# Mutating a helical minibinder against an Actinomycetota transcriptional regulator

The starting design was a 91-residue, three-helix minibinder set against a largely helical surface of a transcriptional regulator from Actinomycetota. All structures and outcomes here were model predictions, not experimental results.

Target (possibly one domain of the protein): MESARWQAVAALVDPVRRALHDYVRRQDHPVTREEAADAEGISRHLAAFHMDKLVEVGLLGARYEAPEGLPRGRGRTPKVYEPADNGLSLTIPERRYELIAAILTEAIAEKPTDAGEAARRQARSRGKRYGRQFSSGQSGNPLTVAAKALTELGFEPDQDQPDLVILRNCPFHALAVNQPELVCGLNHSFIEGLIRGLDAGALTSHLVPRPGACCVEIRANDRE

Starting design: NGNRGRSRELERRWRRMFEYYKRRLDDAVDRMMNGPDPEEGKREFRRAVREFFEEVENDPDMPEEVAILLIELLIDKLQEIHRRLEEARRQ

Computed backbone of the complex, before any changes:
């Protein structure tokens, strides 16, 4: 885990390699080394070298694209590069990670002999603060307002039903791999606090375990 | 042209910086748990985290992608500290 992150740092320190990574990510098609080399004004060998390093650390994927109508012959299947499907994600805003770091920091500093309880309390308190701040100037359906707040925090709320929001993704998923109970519990406590800060008493949050997804969903209670 | 040497210097600098903050956090936890003034340990712990974020935020050479990775490294360290403290509580 730490080793994988340092490997990614090492790969992305090089500005040419960063530019190649960014170029490949912006294309709507898989990219050959010739395309990448042309885009960055470097040799094909250097482009392939850099992109192969990005594949090695999980920031890109590579495959051989079979040309239409050509039989598999000597050297005719070009290698192409594309964003990794399940590699490291670098699109999560820094702000979301600062939130979880603050929760853990205050939990450890406030009550090191019972940091688990402290972490849930800190998460709930921060959720409440965010909800109060977010609700300023907001109006409308409480569930929709909650989904909007969660979208800004990097969750992927999905409101297919008028009384249910499911979170399709957690912005801290990579962190949950090592300590899923901790991360899911913090998310749940934070969302409980958020609901209170939004003054949305008709909403409840629930831990609903499911593979590869956020464990938290929000329901609107029957009010009428 | 000279990018390769610069890139390796930047990586080494950021790794040394992170190791410095790792040591500060470990020292602060030890002061909290075993030191004569636990409150000083708590203050230093908070200060170390705050200063780490300030250093990452204000580094003109650090790309956003690298900043995110360094913050993830900090969170890994905080999770490790949390796990250690929970294990100690249960013994």
């Amino acid at each position: 885990m730490e080793s994988a992150r340092w490997q990614a740092v090492a790969a992305l320190v090089d500005p040419v390699r960063r530019a190649l990574h960014d170029y490949v990510r912006r294309q709507d098609h898989p990219v050959t080394r010739e395309e990448a080399a042309d885009a960055e004004g470097i040799s094909r060998h250097l482009a392939a070298f850099h992109m192969d390093k990005l594949v090695e650390v999980g920031l890109l994927g590579a495959r051989y694209e079979a040309p239409e109508g050509l039989p598999r012959g000597r050297g005719r299947t070009p290698k192409v590069y594309e964003p990794a499907d399940n590699g490291l994600s670098l699109t999560i805003p820094e702000r979301r990670y600062e939130l979880i770091a603050a929760i853990l920091t205050e939990a450890i500093a406030e009550k090191p002999t019972d940091a688990g309880e402290a972490a849930r309390r800190q998460a709930r308190s921060r959720g409440k603060r965010y909800g109060r701040q977010f609700s300023s100037g907001q109006s409308g359906n409480p569930l929709t307002v909650a989904a909007k707040a969660l979208t800004e925090l990097g969750f992927e709320p999905d409101q297919d039903q008028p009384d249910l929001v499911i979170l399709r993704n957690c912005p801290f998923h990579a962190l949950a791999v090592n300590q899923p109970e901790l991360v899911c519990g913090l998310n749940h406590s934070f969302i409980e606090g958020l609901i209170r800060g939004l003054d949305a008493g008709a909403l409840t949050s629930h831990l609903v375990p499911r593979p590869g997804a956020c464990c938290v969903e929000i329901r609107a209670n029957d009010r009428e | 042209n000279g990018n390769r040497g610069r890139s390796r210097e930047l990586e080494r600098r950021w790794r040394r910086m992170f190791e410095y903050y790792k040591r500060r956090l470990d020292d602060a936890v030890d002061r909290m748990m075993n030191g004569p003034d636990p409150e000083e340990g708590k203050r230093e712990f908070r200060r170390a985290v705050r200063e780490f974020f300030e250093e990452v935020e204000n580094d003109p050479d650090m790309p956003e992608e690298v900043a995110i990775l360094l913050i993830e490294l900090l969170i890994d360290k905080l999770q490790e500290i949390h796990r250690r403290l929970e294990e100690a509580r249960r013994q």

Helix 3 supplied most of the interface, running from target V9 and L90 past Y97 to I108, with binder E72 and D76 both pairing with target R5. Helix 1 covered target W6 and V13, and helix 2 lay along the target helix from E98 to A109. Each round was compared with the baseline, the best design up to that point.

## Round 1: K22→R, L69→N, I71→Y, I81→L

With K22→R, L69→N, I71→Y and I81→L, the complex was predicted to be less stable. The variant could not be placed reliably, and no single mutation could be blamed. One suspect was N69, a polar replacement for a leucine that had rested against nonpolar target A8, V9 and L90.

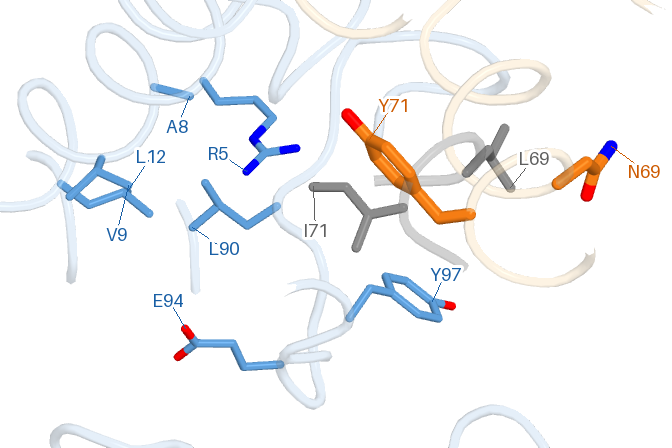
L69→N and I71→Y near target V9, L90 and Y97, with old side chains gray, new ones orange and target residues blue. These views use one predicted model apiece and draw its polar contacts as dashes; the description keeps to bonds found in a majority of the models.

## Round 2: M32→I, K42→D, D76→L

The M32→I, K42→D, D76→L variant was expected to bind less strongly. Binder M32 had touched target P112, and K42 target A109. No dependable pose emerged, but leucine could not have kept the salt bridge from D76 to target R5, a plausible part of the cost.

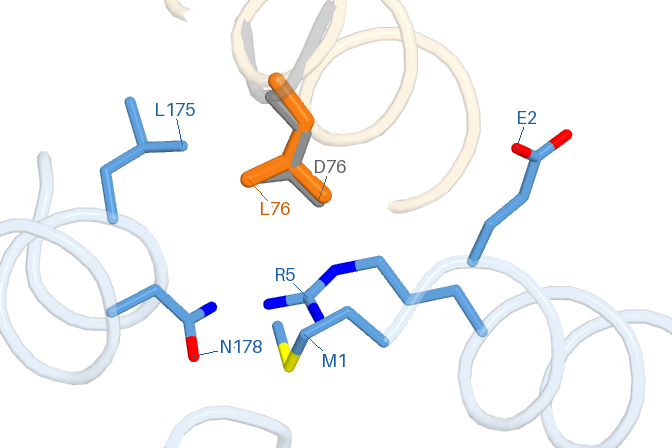
D76→L near target E2, R5 and L175.

## Round 3: F18→Y, V49→K, L70→Q

Under F18→Y, V49→K and L70→Q, predicted binding was far worse. Binder F18 and L70 had both leaned on target W6, and V49 on target T105. All three replacements were more polar, which may have spoiled that packing, although their own contacts were uncertain.

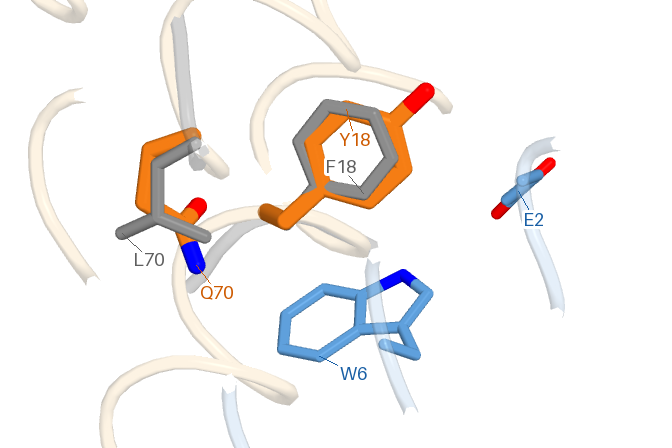
F18→Y and L70→Q near target E2 and W6, with the variant laid onto the earlier pose.

## Round 4: L70→K

With L70→K alone, the modelled complex was less stable. The variant had no trustworthy pose. Leucine had given target W6 a hydrophobic partner on helix 3, and burying a charged lysine there would probably have meant stripping away its water with little in return.

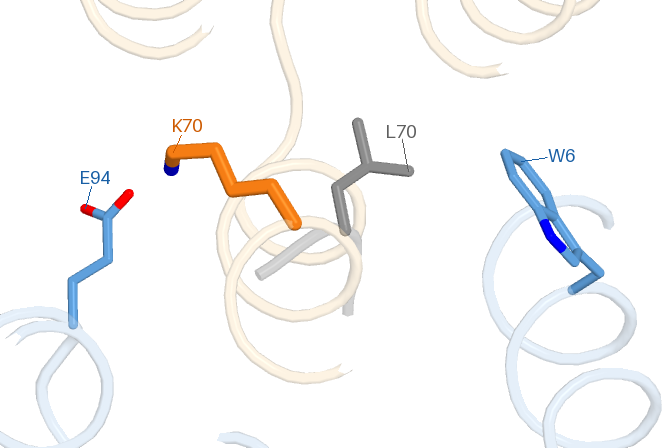
L70→K near target W6 and E94, with the variant laid onto the earlier pose.

## Round 5: L69→I, E72→M, D76→P, E86→R

The L69→I, E72→M, D76→P, E86→R variant was predicted to bind far less strongly. It lacked both acids that had paired with target R5, and carried a proline, which cannot donate a backbone hydrogen bond, in the middle of helix 3. Either could have hurt, but the pose was unresolved and the mutations could not be separated.

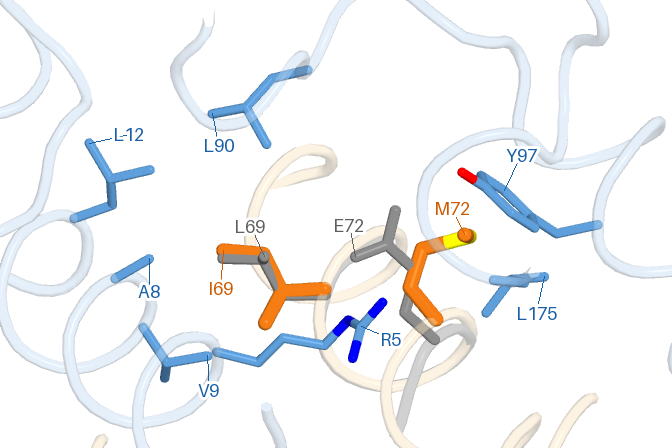
L69→I and E72→M near target R5, V9 and Y97, with the variant laid onto the earlier pose.

## Round 6: R15→T, R46→Q, I81→L

Under R15→T, R46→Q and I81→L, computed binding was much worse. Binder R15 had lain against target W6, R46 had formed a salt bridge with target E106, and I81 had met target I108. Lost reach, lost charge and altered shape may have added up, though no reliable structure confirmed this.

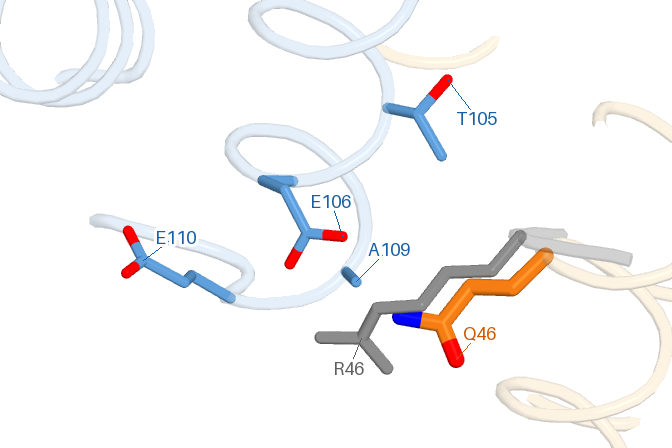
R46→Q near target T105, E106 and A109.

## Round 7: E65→D

With E65→D, the complex was predicted to be about as stable as before. The shorter acid, early in helix 3, still touched target L90 and gained a salt bridge with target R25. Binder H82 meanwhile lost its hydrogen bond to the backbone of target G116, perhaps offsetting that gain.

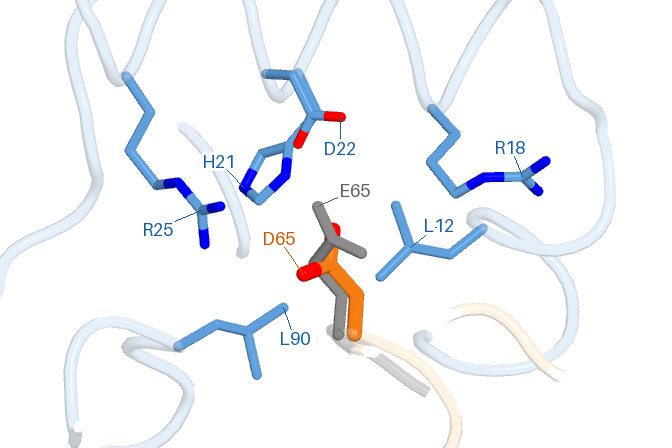
E65→D near target R18, R25 and L90.

## Round 8: E65→Q

The E65→Q variant was expected to bind about as strongly as the baseline. Glutamine kept the contact with target L90 and added one with target R18. Together with round 7, this suggested that position 65 did not need a negative charge.

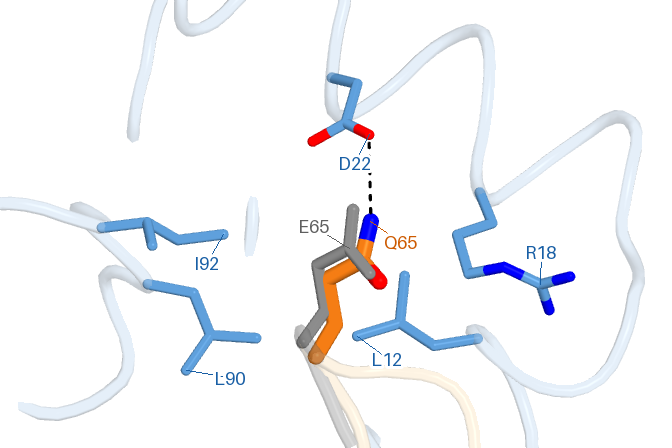
E65→Q near target R18 and L90.

## Round 9: L69→Y

Under L69→Y, predicted binding was essentially unaffected. Tyrosine stayed against target A8 and V9 and reached L88 in place of L90. Binder E11 gained contact with target W6, while E72 lost its salt bridge to target R5 and L73 left target E2. The ring seemed to fit without net benefit, and the starting design remained the baseline.

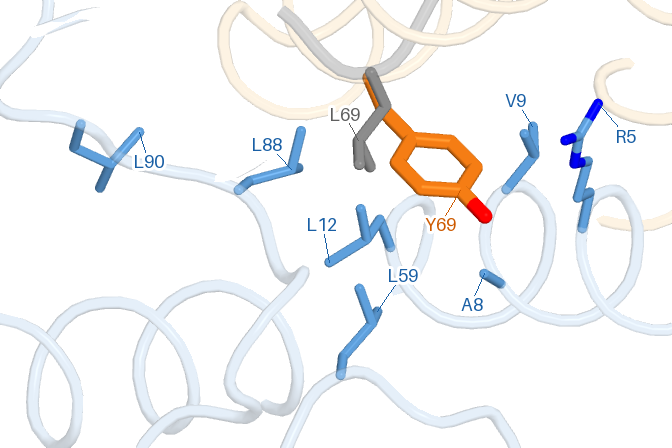
L69→Y near target A8, V9, L88 and L90.

## Round 10: I71→L

With I71→L, the modelled complex was far more stable. On helix 3, isoleucine had touched target E94 and Y97. Leucine, in a shifted pose, kept Y97 and reached the hydrophobic target residues I100, A101 and L175.

Leucine branches farther from the backbone and favors helices more than isoleucine, which may have allowed a better fit. The effects spread: binder M32 moved from target P112 to I108 and K111, and binder K22 lost its salt bridge with target E2. This variant became the baseline.

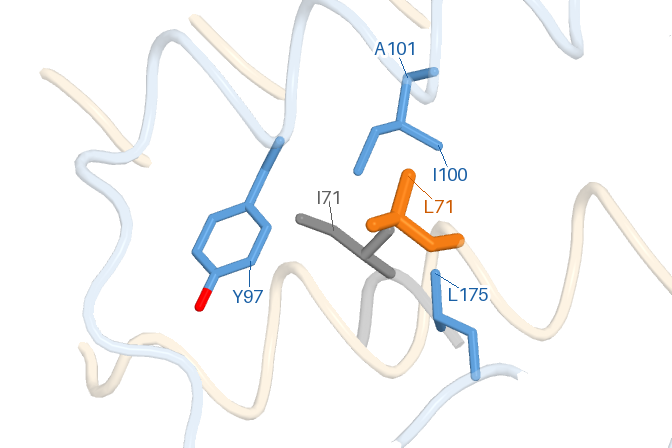
I71→L near target Y97, I100, A101 and L175, with the old binder laid onto the new pose.

## Round 11: R6→Q, L10→Q, E11→D, F18→L

The R6→Q, L10→Q, E11→D, F18→L variant was predicted to bind about as strongly as the new baseline. In helix 1, L10 had contacted target V13 and R6 had grazed it, but neither glutamine found a lasting partner. Position 11 exchanged target A10 for a salt bridge with R18, and binder L18 still covered target W6. Binder E64 lost its salt bridge with target R25. Gains and losses apparently balanced, and the mutations were not kept.

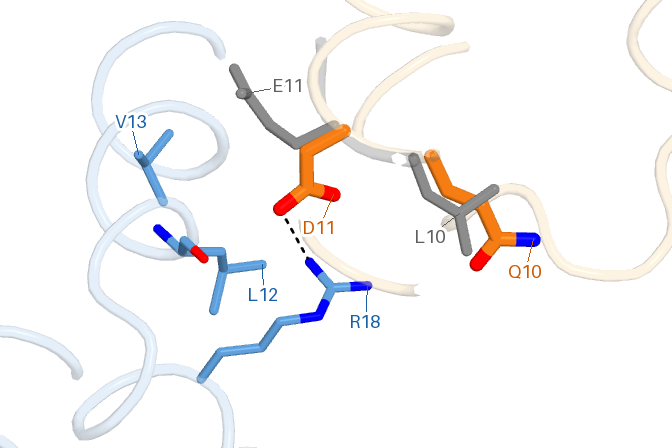
E11→D and L10→Q near target L12, V13 and R18, with the old binder laid onto the new pose.

## Round 12: E64→R, Q79→L, H82→I

Under E64→R, Q79→L and H82→I, predicted binding was better. The pose shifted again. Binder Q79 had hydrogen-bonded to target Q179; L79 held that residue through its backbone and nestled among target L104, L175, L182 and V183. Position 82 traded a hydrogen bond to the backbone of target T113 for contacts with L104, I108 and L182, retaining A115.

Position 64 gave up target R25 and Y97 and hydrogen-bonded to the backbone of target L90. Covering the nonpolar patch with aliphatic side chains was a plausible source of the gain, though no mutation was isolated. All three joined I71→L in the baseline.

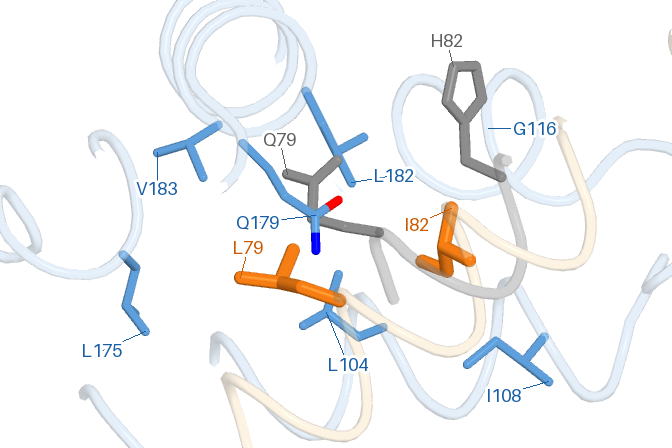
H82→I and Q79→L near target L104, I108, L175 and L182, with the old binder laid onto the new pose.

## Round 13: R15→M, L79→S, R83→Q

With R15→M, L79→S and R83→Q, the complex was computed to be less stable. Binder M15 still touched target W6, and Q83 target Q179. S79 kept the backbone hydrogen bond but lost target L104, L175, L182 and V183, making the small, polar serine the likeliest cause.

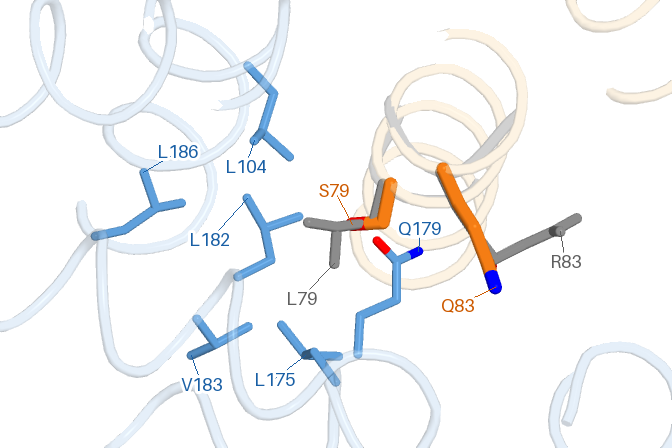
L79→S and R83→Q near target L104, Q179, L182 and V183.

## Round 14: S7→N

The S7→N variant was expected to bind about as strongly as the baseline. Both small polar residues met target V13 from the start of helix 1, so little changed, and the mutation was not carried forward.

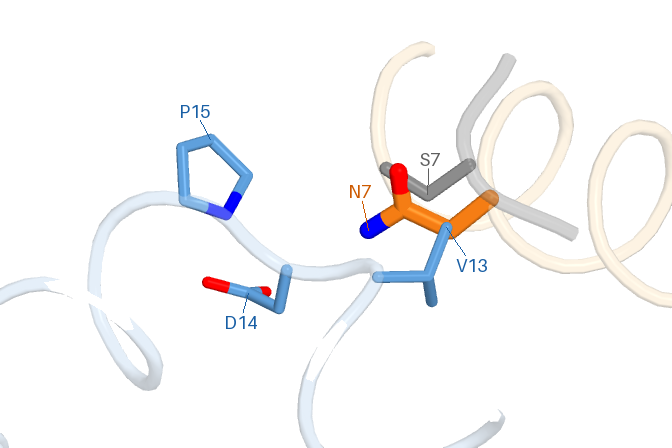
S7→N near target V13, D14 and P15.

## Round 15: F53→I, E57→R, L69→I, E72→Q

Under F53→I, E57→R, L69→I and E72→Q, modelled binding was better. On helix 2, E57 had sat near the like charge of target E98, whereas R57 formed a salt bridge with it. The smaller I53 kept target E98 but lost Y97 and A101.

On helix 3, I69 retained target A8 and V9 and exchanged L88 for R5 and L90. Q72 gave up the salt bridge but hydrogen-bonded to target R5, S89 and Y97, as suits an amide that can both donate and accept. Relieved repulsion and this network may both have helped, and all four mutations were kept.

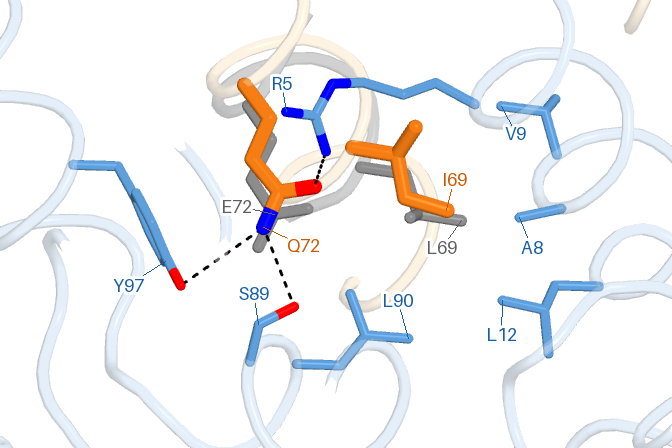
E72→Q and L69→I near target R5, V9, S89 and Y97.

## The final design

The round 15 variant was the best overall, with predicted binding far better than at the start. It carried F53→I, E57→R, E64→R, L69→I, I71→L, E72→Q, Q79→L and H82→I, and its interface was modelled with confidence.

Final design: NGNRGRSRELERRWRRMFEYYKRRLDDAVDRMMNGPDPEEGKREFRRAVREFIEEVRNDPDMPREVAIILLQLLIDKLLEIIRRLEEARRQ

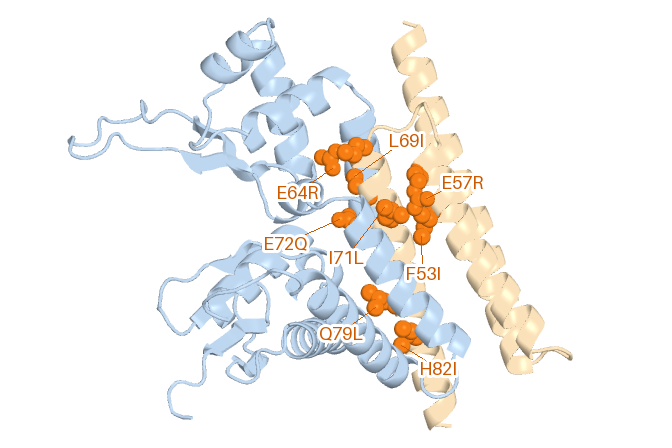
The whole final complex, with the target pale blue, the binder pale orange and side chains that differ from the start as orange spheres.

## What this target wants from a binder

The predictions favored an aliphatic face along helix 3. Leucine at binder position 71 was the only gain traced to a single mutation, although it finally lay against target E94, Y97 and E98, so its round 10 contacts may not explain the benefit. Binder I75, L78, L79 and I82 covered the hydrophobic surface around target A101, L104, I108, L175 and L182. Binder F18 and L70 covered target W6, and position 69 accepted leucine, isoleucine or tyrosine against target A8 and V9.

Around that core, the favored design matched polar partners: binder Q72 and D76 with target R5, and binder R46 and R57 with target E106 and E98, respectively. Positions 7 and 65 tolerated the conservative changes tried.

The predictions argued directly against lysine at binder position 70. Less certainly, since these came in combination, they argued against small polar residues at 69 or 79, a charge at 49, losing the salt bridges at 46 or 76, and proline within helix 3.